User: The target is a BON domain-containing protein from Cyanophyceae.

Target sequence: MTYSLLNTIPPERIGLNGEYDHSGLAKRVSQAFQAHFSIQDLEGLRVKQRGKVVILMGNVRSSELLNQLKTIALGIEGAINVETYGIRFR

Starting nanobody, numbered sequentially rather than by an antibody scheme: QVQLQESGGGLVQAGGSLRLSCAASGNISSLFGVGWYRQAPGKERELVASIFRSGRTNYADSVKGRFTISRDNAKNTVYLQMNSLKPEDTAVYYCAALKLGVIGRPGSRPGLWDYWGQGTQVTVSS

In silico complex, binder last:
Amino acid sequence: MTYSLLNTIPPERIGLNGEYDHSGLAKRVSQAFQAHFSIQDLEGLRVKQRGKVVILMGNVRSSELLNQLKTIALGIEGAINVETYGIRFR
Amino acid sequence: QVQLQESGGGLVQAGGSLRLSCAASGNISSLFGVGWYRQAPGKERELVASIFRSGRTNYADSVKGRFTISRDNAKNTVYLQMNSLKPEDTAVYYCAALKLGVIGRPGSRPGLWDYWGQGTQVTVSS
């Protein structure tokens, strides 16, 4: 990965410490989830990104929790949409 | 712990305007998001507008173009400017806030929002 001092980092590529990170949005979303929900609530959940789109995959205990996760993800800088097609309710 | 205090409610004629204020104890810029909800008699509480730390705002379809949510970090206050008020806007309006990193689990609190104000009545007469 290379960038010059004259370029700004796109919001979706801003890492946890402000550095360039190709997966920065997904990591910042995961950090927000870990700050708000218990380890048990997040067990089996994976967070990915495709550009500015957050992708939630895996297991979630209820549609209520999924709606909360989507709301938080959309509030993270750089996110424009959240896809949940890969979620199973367990 | 964050305390929220709503103000600015009251009686107004249809077509009028009101500005609601939600004052927070502590630094409002540290909140992930602030939302305004309303509850009319016999109805469930519904989201009216929200503003996130990222600057993203959301509005219910019923208030788009009439209501504007804004944040003043220096005054630790979130505002809801309500224009072109209609009788169906009559409700108790509640401010709610979400602060990430608070030790608390979804099972220990209802819904998404961690803190709620006591509400302020808005009554729109025809």

Expert: All structures and binding outcomes discussed here are computed, not measured.

User: What does Ile103Lys + Pro106Ala + Asp114Ser do in the binder's CDR3?

Expert: It is predicted to bind far better, and becomes the parent sequence. Ile103 has no stable contact, whereas Lys103 lies against target His36 and Phe37 and forms a salt bridge with target Asp41. Position 106 stays free, and 114 loses a faint touch on target His36. The binder also shifts, and its Gly101 backbone gains a hydrogen bond to that histidine. Lysine's long, positively tipped chain suits rings beside an acid, but the gain belongs to the three mutations together.

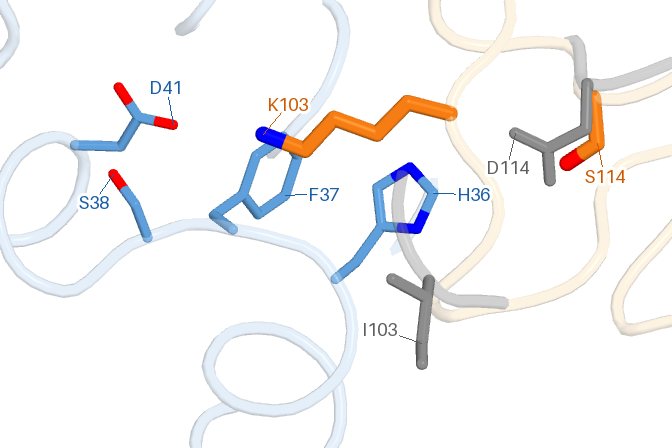
Ile103Lys and Asp114Ser near target His36, Phe37 and Asp41, with old side chains gray, new ones orange and target residues blue. Throughout, dashed lines are the polar contacts of just the one model drawn; the text goes by what most predictions agree on, which may be fewer bonds.

User: How does Phe32Arg + Arg109Pro fare on that background?

Expert: The calculation strongly disfavors it. In the parent sequence, Phe32 of CDR1 rests on target Ile72, Gly75 and Ile76, while Arg109 of CDR3 only grazes target Glu64. The variant cannot be placed reliably, so its contacts are unknown. Putting a charge on that nonpolar patch is a plausible cost.

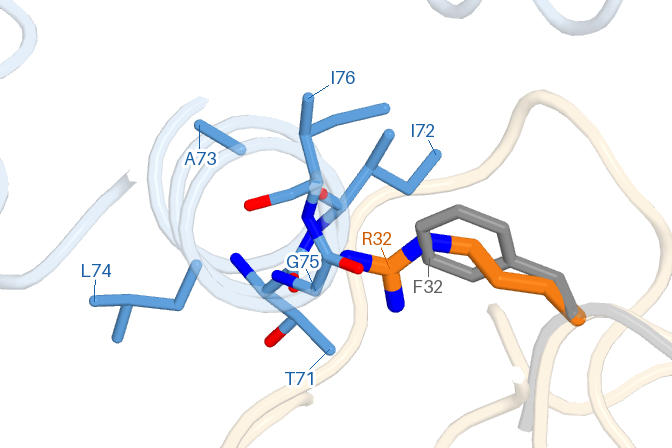
Phe32Arg overlaid on the parent pose, near target Ile72, Gly75 and Ile76.

User: And Lys103Tyr + Arg105Asn + Arg109Asn?

Expert: By the model, this variant is much less likely to bind. It removes three positive charges from CDR3, though only Lys103 has substantial contacts, with target His36, Phe37 and Asp41. No dependable complex emerges. Tyrosine may fit poorly at 103, but this step cannot separate the mutations.

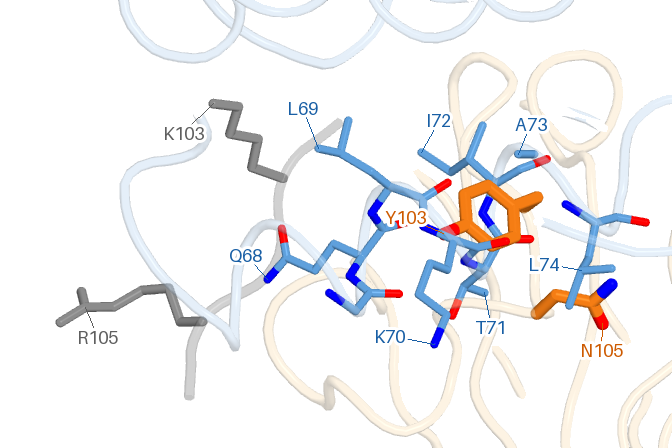
Lys103Tyr and Arg105Asn overlaid on the parent pose, with target Asn67 through Leu74.

User: What about Phe32Leu + Gly111Arg + Leu112Gly?

Expert: Predicted binding is far worse. Leu112 in CDR3 normally covers Gln68, Thr71 and Ile72 on a target helix, and binder Gly111 brushes the same glutamine. The variant's placement is uncertain, but deleting the leucine side chain while shrinking Phe32 probably strips nonpolar cover from target Ile72.

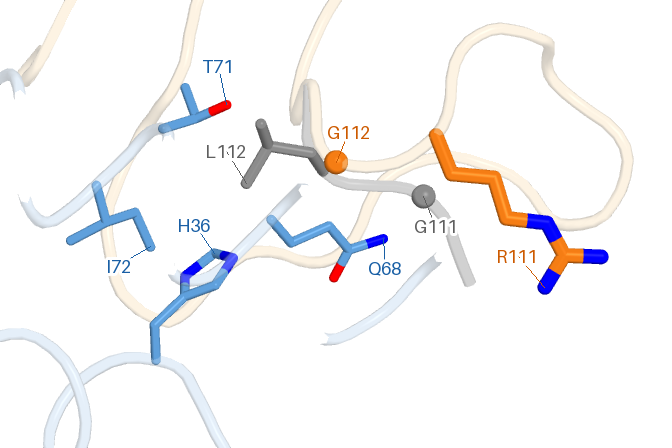
Leu112Gly and Gly111Arg on the parent pose, near target His36, Gln68, Thr71 and Ile72.

User: What happens with Phe32Tyr + Ser54Arg + Val102Ile?

Expert: It is heavily disfavored by the calculation, with no trustworthy pose. Ser54 of CDR2 normally hydrogen-bonds to the backbone of target Gly75 and sits against target Glu77, while Val102 of CDR3 hardly reaches target His36. Arginine may be too long to replace serine there, and tyrosine brings a hydroxyl to a nonpolar patch.

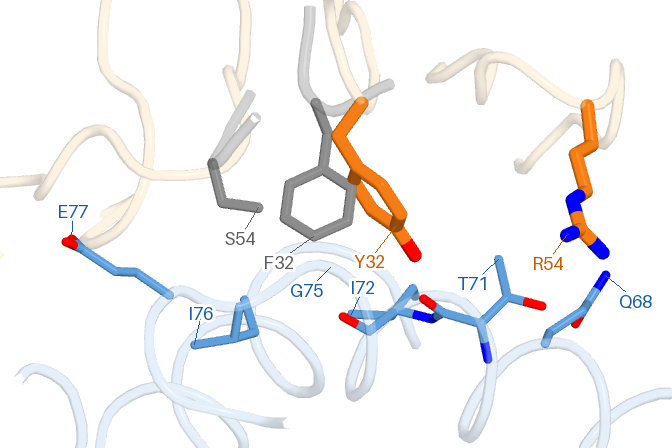
Phe32Tyr and Ser54Arg beside target Ile72, Gly75, Ile76 and Glu77.

User: How about Leu31Ile + Phe52Leu + Lys99Ser?

Expert: The model makes binding much less likely. Binder Leu31 has no lasting contact and Lys99 only skims target His36, but Phe52 of CDR2 lies on target Thr71 and Gly75. Glycine leaves an open helix surface that suits a flat ring, so losing the ring may contribute, although there is no reliable new structure to check.

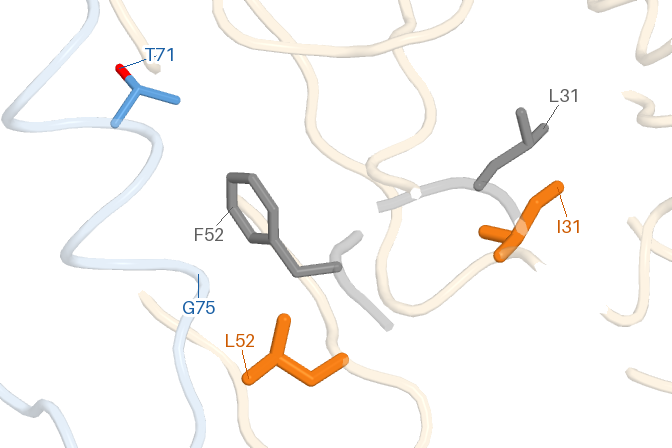
Phe52Leu and Leu31Ile, with target Thr71 and Gly75.

User: What does Ser54Asp + Leu100Pro give?

Expert: It is predicted to bind far worse, and finds no settled position. Leu100 of CDR3 contacts target Ala32, His36 and Ile72 in the parent sequence. Proline could shorten that reach and bend the loop, while Asp54 would bring a negative charge close to target Glu77.

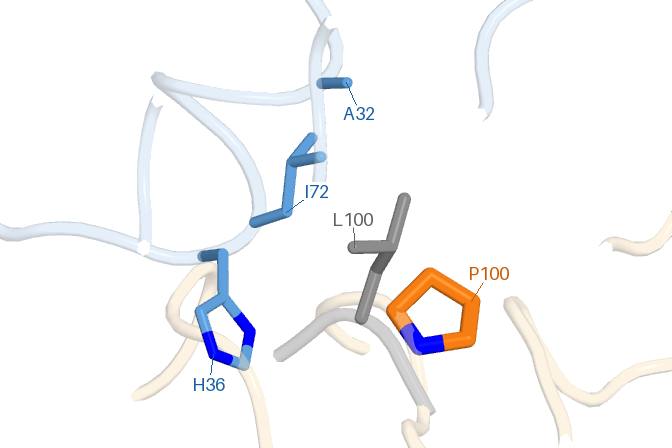
Leu100Pro on the parent pose, near target Ala32, His36 and Ile72.

User: And Phe32Met + Phe52Val + Gly101Glu?

Expert: This step is strongly disfavored by the calculation. Both binder rings around target Gly75 are removed, along with the glycine whose backbone bonds to target His36. The new contacts are unresolved, so lost aromatic packing and reduced CDR3 flexibility are both possible causes.

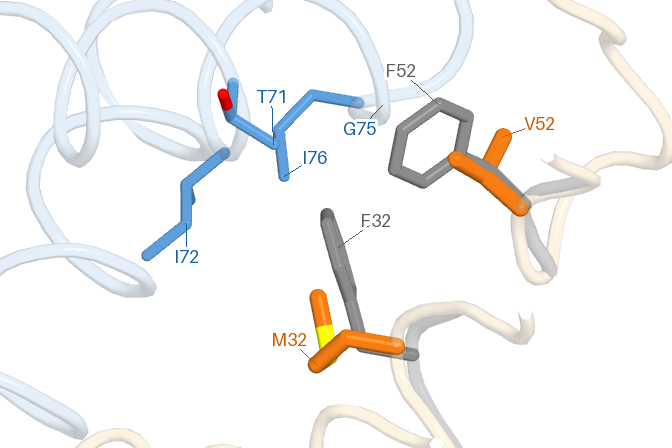
Phe32Met and Phe52Val on the parent pose, with target Thr71, Ile72, Gly75 and Ile76.

User: What comes of Phe52Val + Ser54Gly + Gly101Leu?

Expert: Binding is much less likely, by the model, and no clear pose appears. Valine offers less surface to target Thr71 and Gly75, and Gly54 lacks the hydroxyl that bonds to the target backbone. Leucine at 101 may also crowd the loop's approach to target His36.

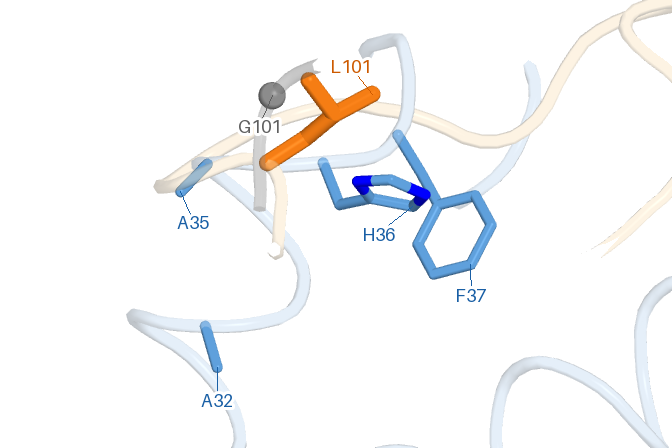
Gly101Leu on the parent pose, near target Ala32, Ala35, His36 and Phe37.

User: How does Arg56Lys + Val102Pro + Lys103Tyr compare?

Expert: It is predicted to bind far worse. Arg56 of CDR2 lies against target Leu74 and Ile80 and hydrogen-bonds to the backbones of target Ala79 and Ile80. Lysine, lacking arginine's broad, branched tip, keeps only the Ala79 bond. Neither Pro102 nor Tyr103 holds a contact, the binder shifts, and its Gly101 loses the bond to target His36. Both loops lose contacts, so either could account for the drop.

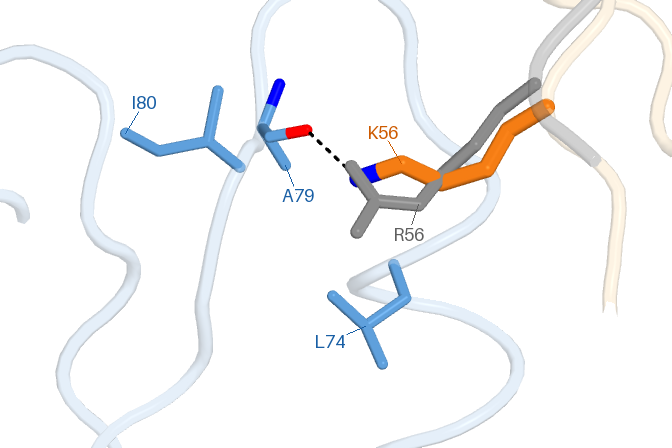
Arg56Lys beside target Leu74, Ala79 and Ile80.

User: What about Gly101Arg + Pro110Phe?

Expert: The calculation disfavors it by a wide margin, leaving its placement unclear. Binder Pro110 only brushes target Gln68, whereas Gly101 bonds to target His36 through its backbone. Glutamate, leucine and arginine at 101 all accompany large losses, suggesting little room for a side chain, though none is tested alone.

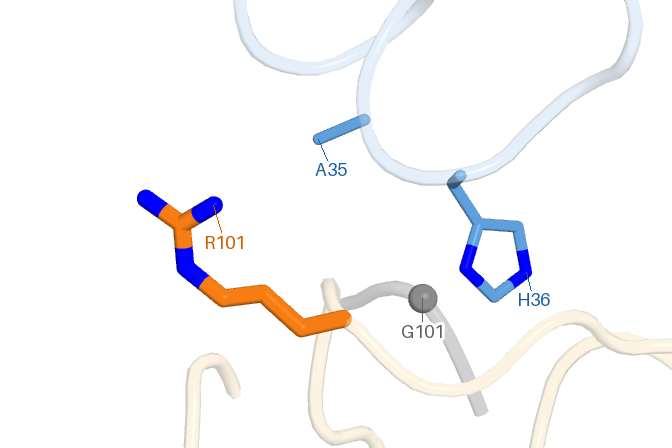
Gly101Arg beside target Ala35 and His36.

User: And Arg56Leu + Val102Thr?

Expert: This pair is expected to bind far worse. Leucine's side chain cannot make Arg56's hydrogen bonds to target Ala79 and Ile80, and threonine adds polarity at a marginal contact with target His36. The change at 56 looks more costly, but no credible pose is available to confirm that.

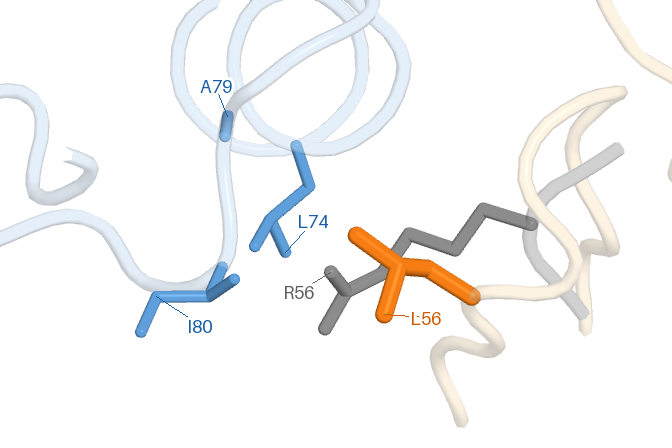
Arg56Leu beside target Leu74, Ala79 and Ile80.

User: What does Phe52Lys + Val102Ile + Leu112Phe do?

Expert: It makes binding much less likely in the model, with no well-defined complex. Binder Phe52 and Leu112 normally meet the same helix around target Thr71. Lysine replaces a flat face with a flexible, charged chain, and phenylalanine may be too bulky beside target Gln68 and Ile72.

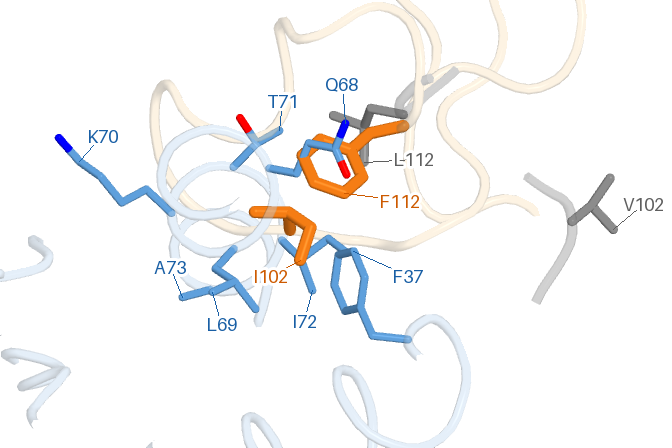
Leu112Phe and Val102Ile on the parent pose, with target Phe37, Gln68, Thr71 and Ile72.

User: How about Phe32Glu + Phe52Trp + Val102Thr?

Expert: The prediction is for far worse binding, and the pose is uncertain. Glutamate would probably be costly to bury against target Ile72 and Ile76. Tryptophan keeps a ring at 52 but enlarges it, and whether it would fit on its own remains open.

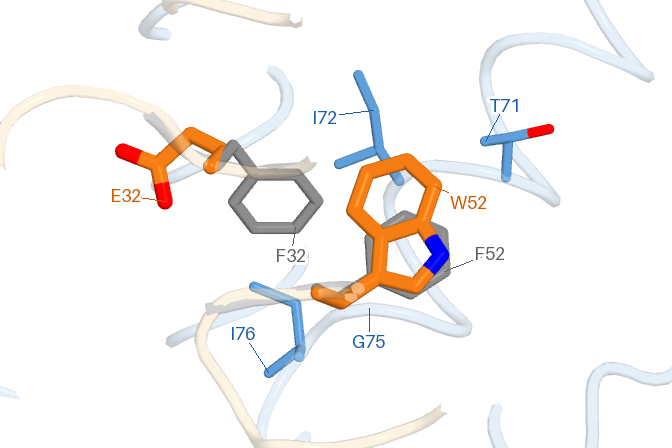
Phe32Glu and Phe52Trp on the parent pose, near target Thr71, Ile72, Gly75 and Ile76.

User: What happens with Arg105Asn + Arg109Pro + Pro110Glu?

Expert: The calculation favors it, and all three mutations enter the parent sequence. Position 105 has no stable contact before or after, Pro109 grazes target Glu64 just as arginine does, and Glu110 loses proline's light touch on target Gln68. These contacts do not explain the gain; loop shape or charge may be involved. Since Pro109 is accepted here, Phe32Arg looks the likelier problem in their earlier pairing.

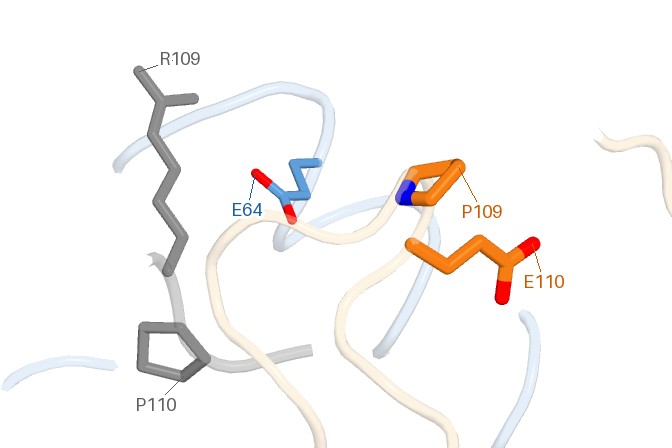
Arg109Pro and Pro110Glu near target Glu64, with the old binder overlaid on the new pose.

User: From there, what does Phe52Ser + Glu110His give?

Expert: It is predicted to bind far worse, and cannot be positioned with confidence. Glu110 has no firm contact to lose, whereas serine is too small to replace Phe52 across target Thr71 and Gly75. The missing ring is the more plausible cause.

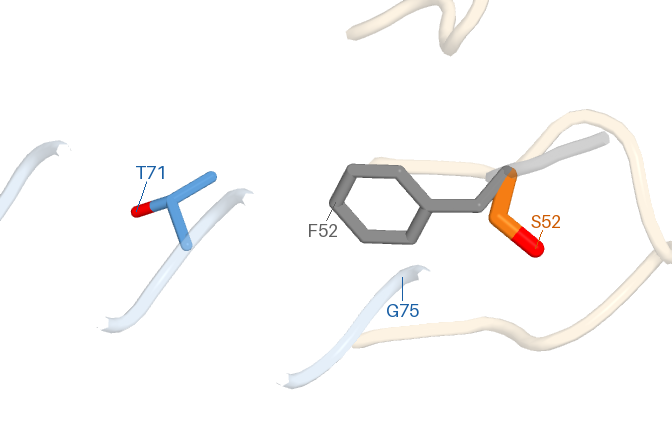
Phe52Ser on the parent pose, beside target Thr71 and Gly75.

User: And Arg56Leu + Leu112Gln?

Expert: By the model, it is much less likely to bind. In this parent sequence, Arg56 rests on target Leu74 and bonds to the backbone of target Ala79, while Leu112 covers target Gln68, Thr71 and Ile72. The variant has no reliable pose, but losing a hydrogen-bond donor at 56 and making 112 polar could each hurt.

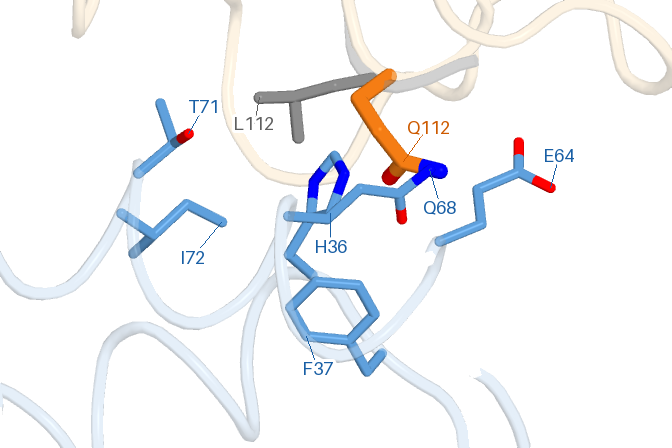
Leu112Gln on the parent pose, near target His36, Gln68, Thr71 and Ile72.

User: What about Lys103Ile + Gly107Asn?

Expert: This variant is predicted to bind better and becomes the parent sequence. The restored Ile103 keeps contact with target His36 but gives up target Phe37 and the Asp41 salt bridge. Asn107 hydrogen-bonds to target Arg61, where glycine has no steady partner.

Other CDR3 contacts rearrange. Binder Leu98 now meets target His36, and the backbones of binder Val102 and Gly104 bond to it in place of Gly101, while binder Leu100 leaves target His36 and Ile72. The salt bridge thus appears dispensable in this setting, though neither mutation can take sole credit.

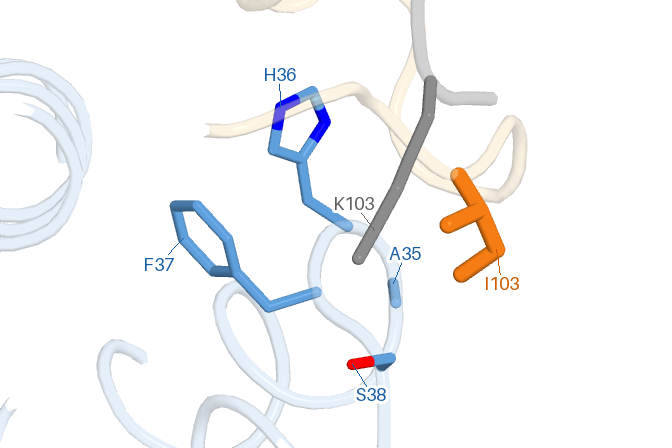
Lys103Ile near target Ala35, His36, Phe37 and Ser38, with the old binder overlaid on the new pose.

User: How does Phe52Leu + Asn107Gly fare?

Expert: It is disfavored by the calculation, so the parent sequence stays. Leu52 still reaches target Gly75 but no longer Thr71, and binder Ser54 loses its hydrogen bond to the target backbone. Gly107 gives up the bond to target Arg61. Losses in either loop could explain the decline.

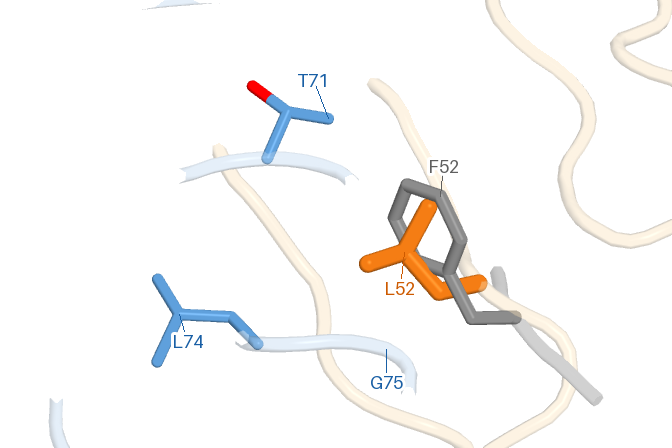
Phe52Leu beside target Thr71, Leu74 and Gly75.

User: Which design comes out best overall?

Expert: The best carries Arg105Asn + Pro106Ala + Gly107Asn + Arg109Pro + Pro110Glu + Asp114Ser, with position 103 back at isoleucine. It is predicted to bind far better than the start, with a confidently modelled interface.

Its sequence: QVQLQESGGGLVQAGGSLRLSCAASGNISSLFGVGWYRQAPGKERELVASIFRSGRTNYADSVKGRFTISRDNAKNTVYLQMNSLKPEDTAVYYCAALKLGVIGNANSPEGLWSYWGQGTQVTVSS

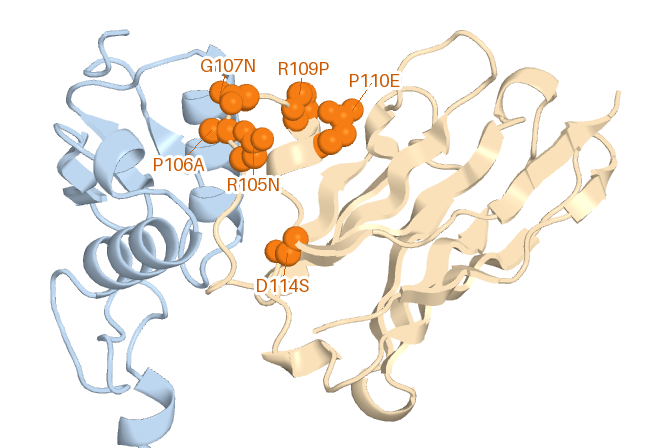
The whole final complex, with the target pale blue, the binder pale orange and side chains that differ from the start as orange spheres.

User: What does this target want from a binder?

Expert: The predictions favor nonpolar cover for the target helix around Thr71, Ile72 and Gly75, supplied by binder Phe32, Phe52 and Leu112. Alongside, they favor a small hydrogen-bond donor, Ser54, for the backbone of target Gly75, and the long Arg56 against target Leu74. In the best design, binder Arg53 also pairs with target Glu77.

Around target His36, they favor a close-fitting CDR3. Binder Leu98, Ile103 and Leu112 surround the histidine, and Leu100 rests on target Ala32. The loop's backbone bonds to target Ala35 through Gly101 and to target His36 through Val102, Gly104 and Leu112, while the polar binder Asn107 reaches target Arg61.

The predictions disfavor variants that put charged or smaller side chains at 32 or 52, bulk at 101, proline at 100 or tyrosine at 103, or that replace Ser54, Arg56 or Leu112. Because every step combines mutations, these preferences are inferences. The favored changes all leave that core intact and alter CDR3 positions that have few target contacts in the starting design.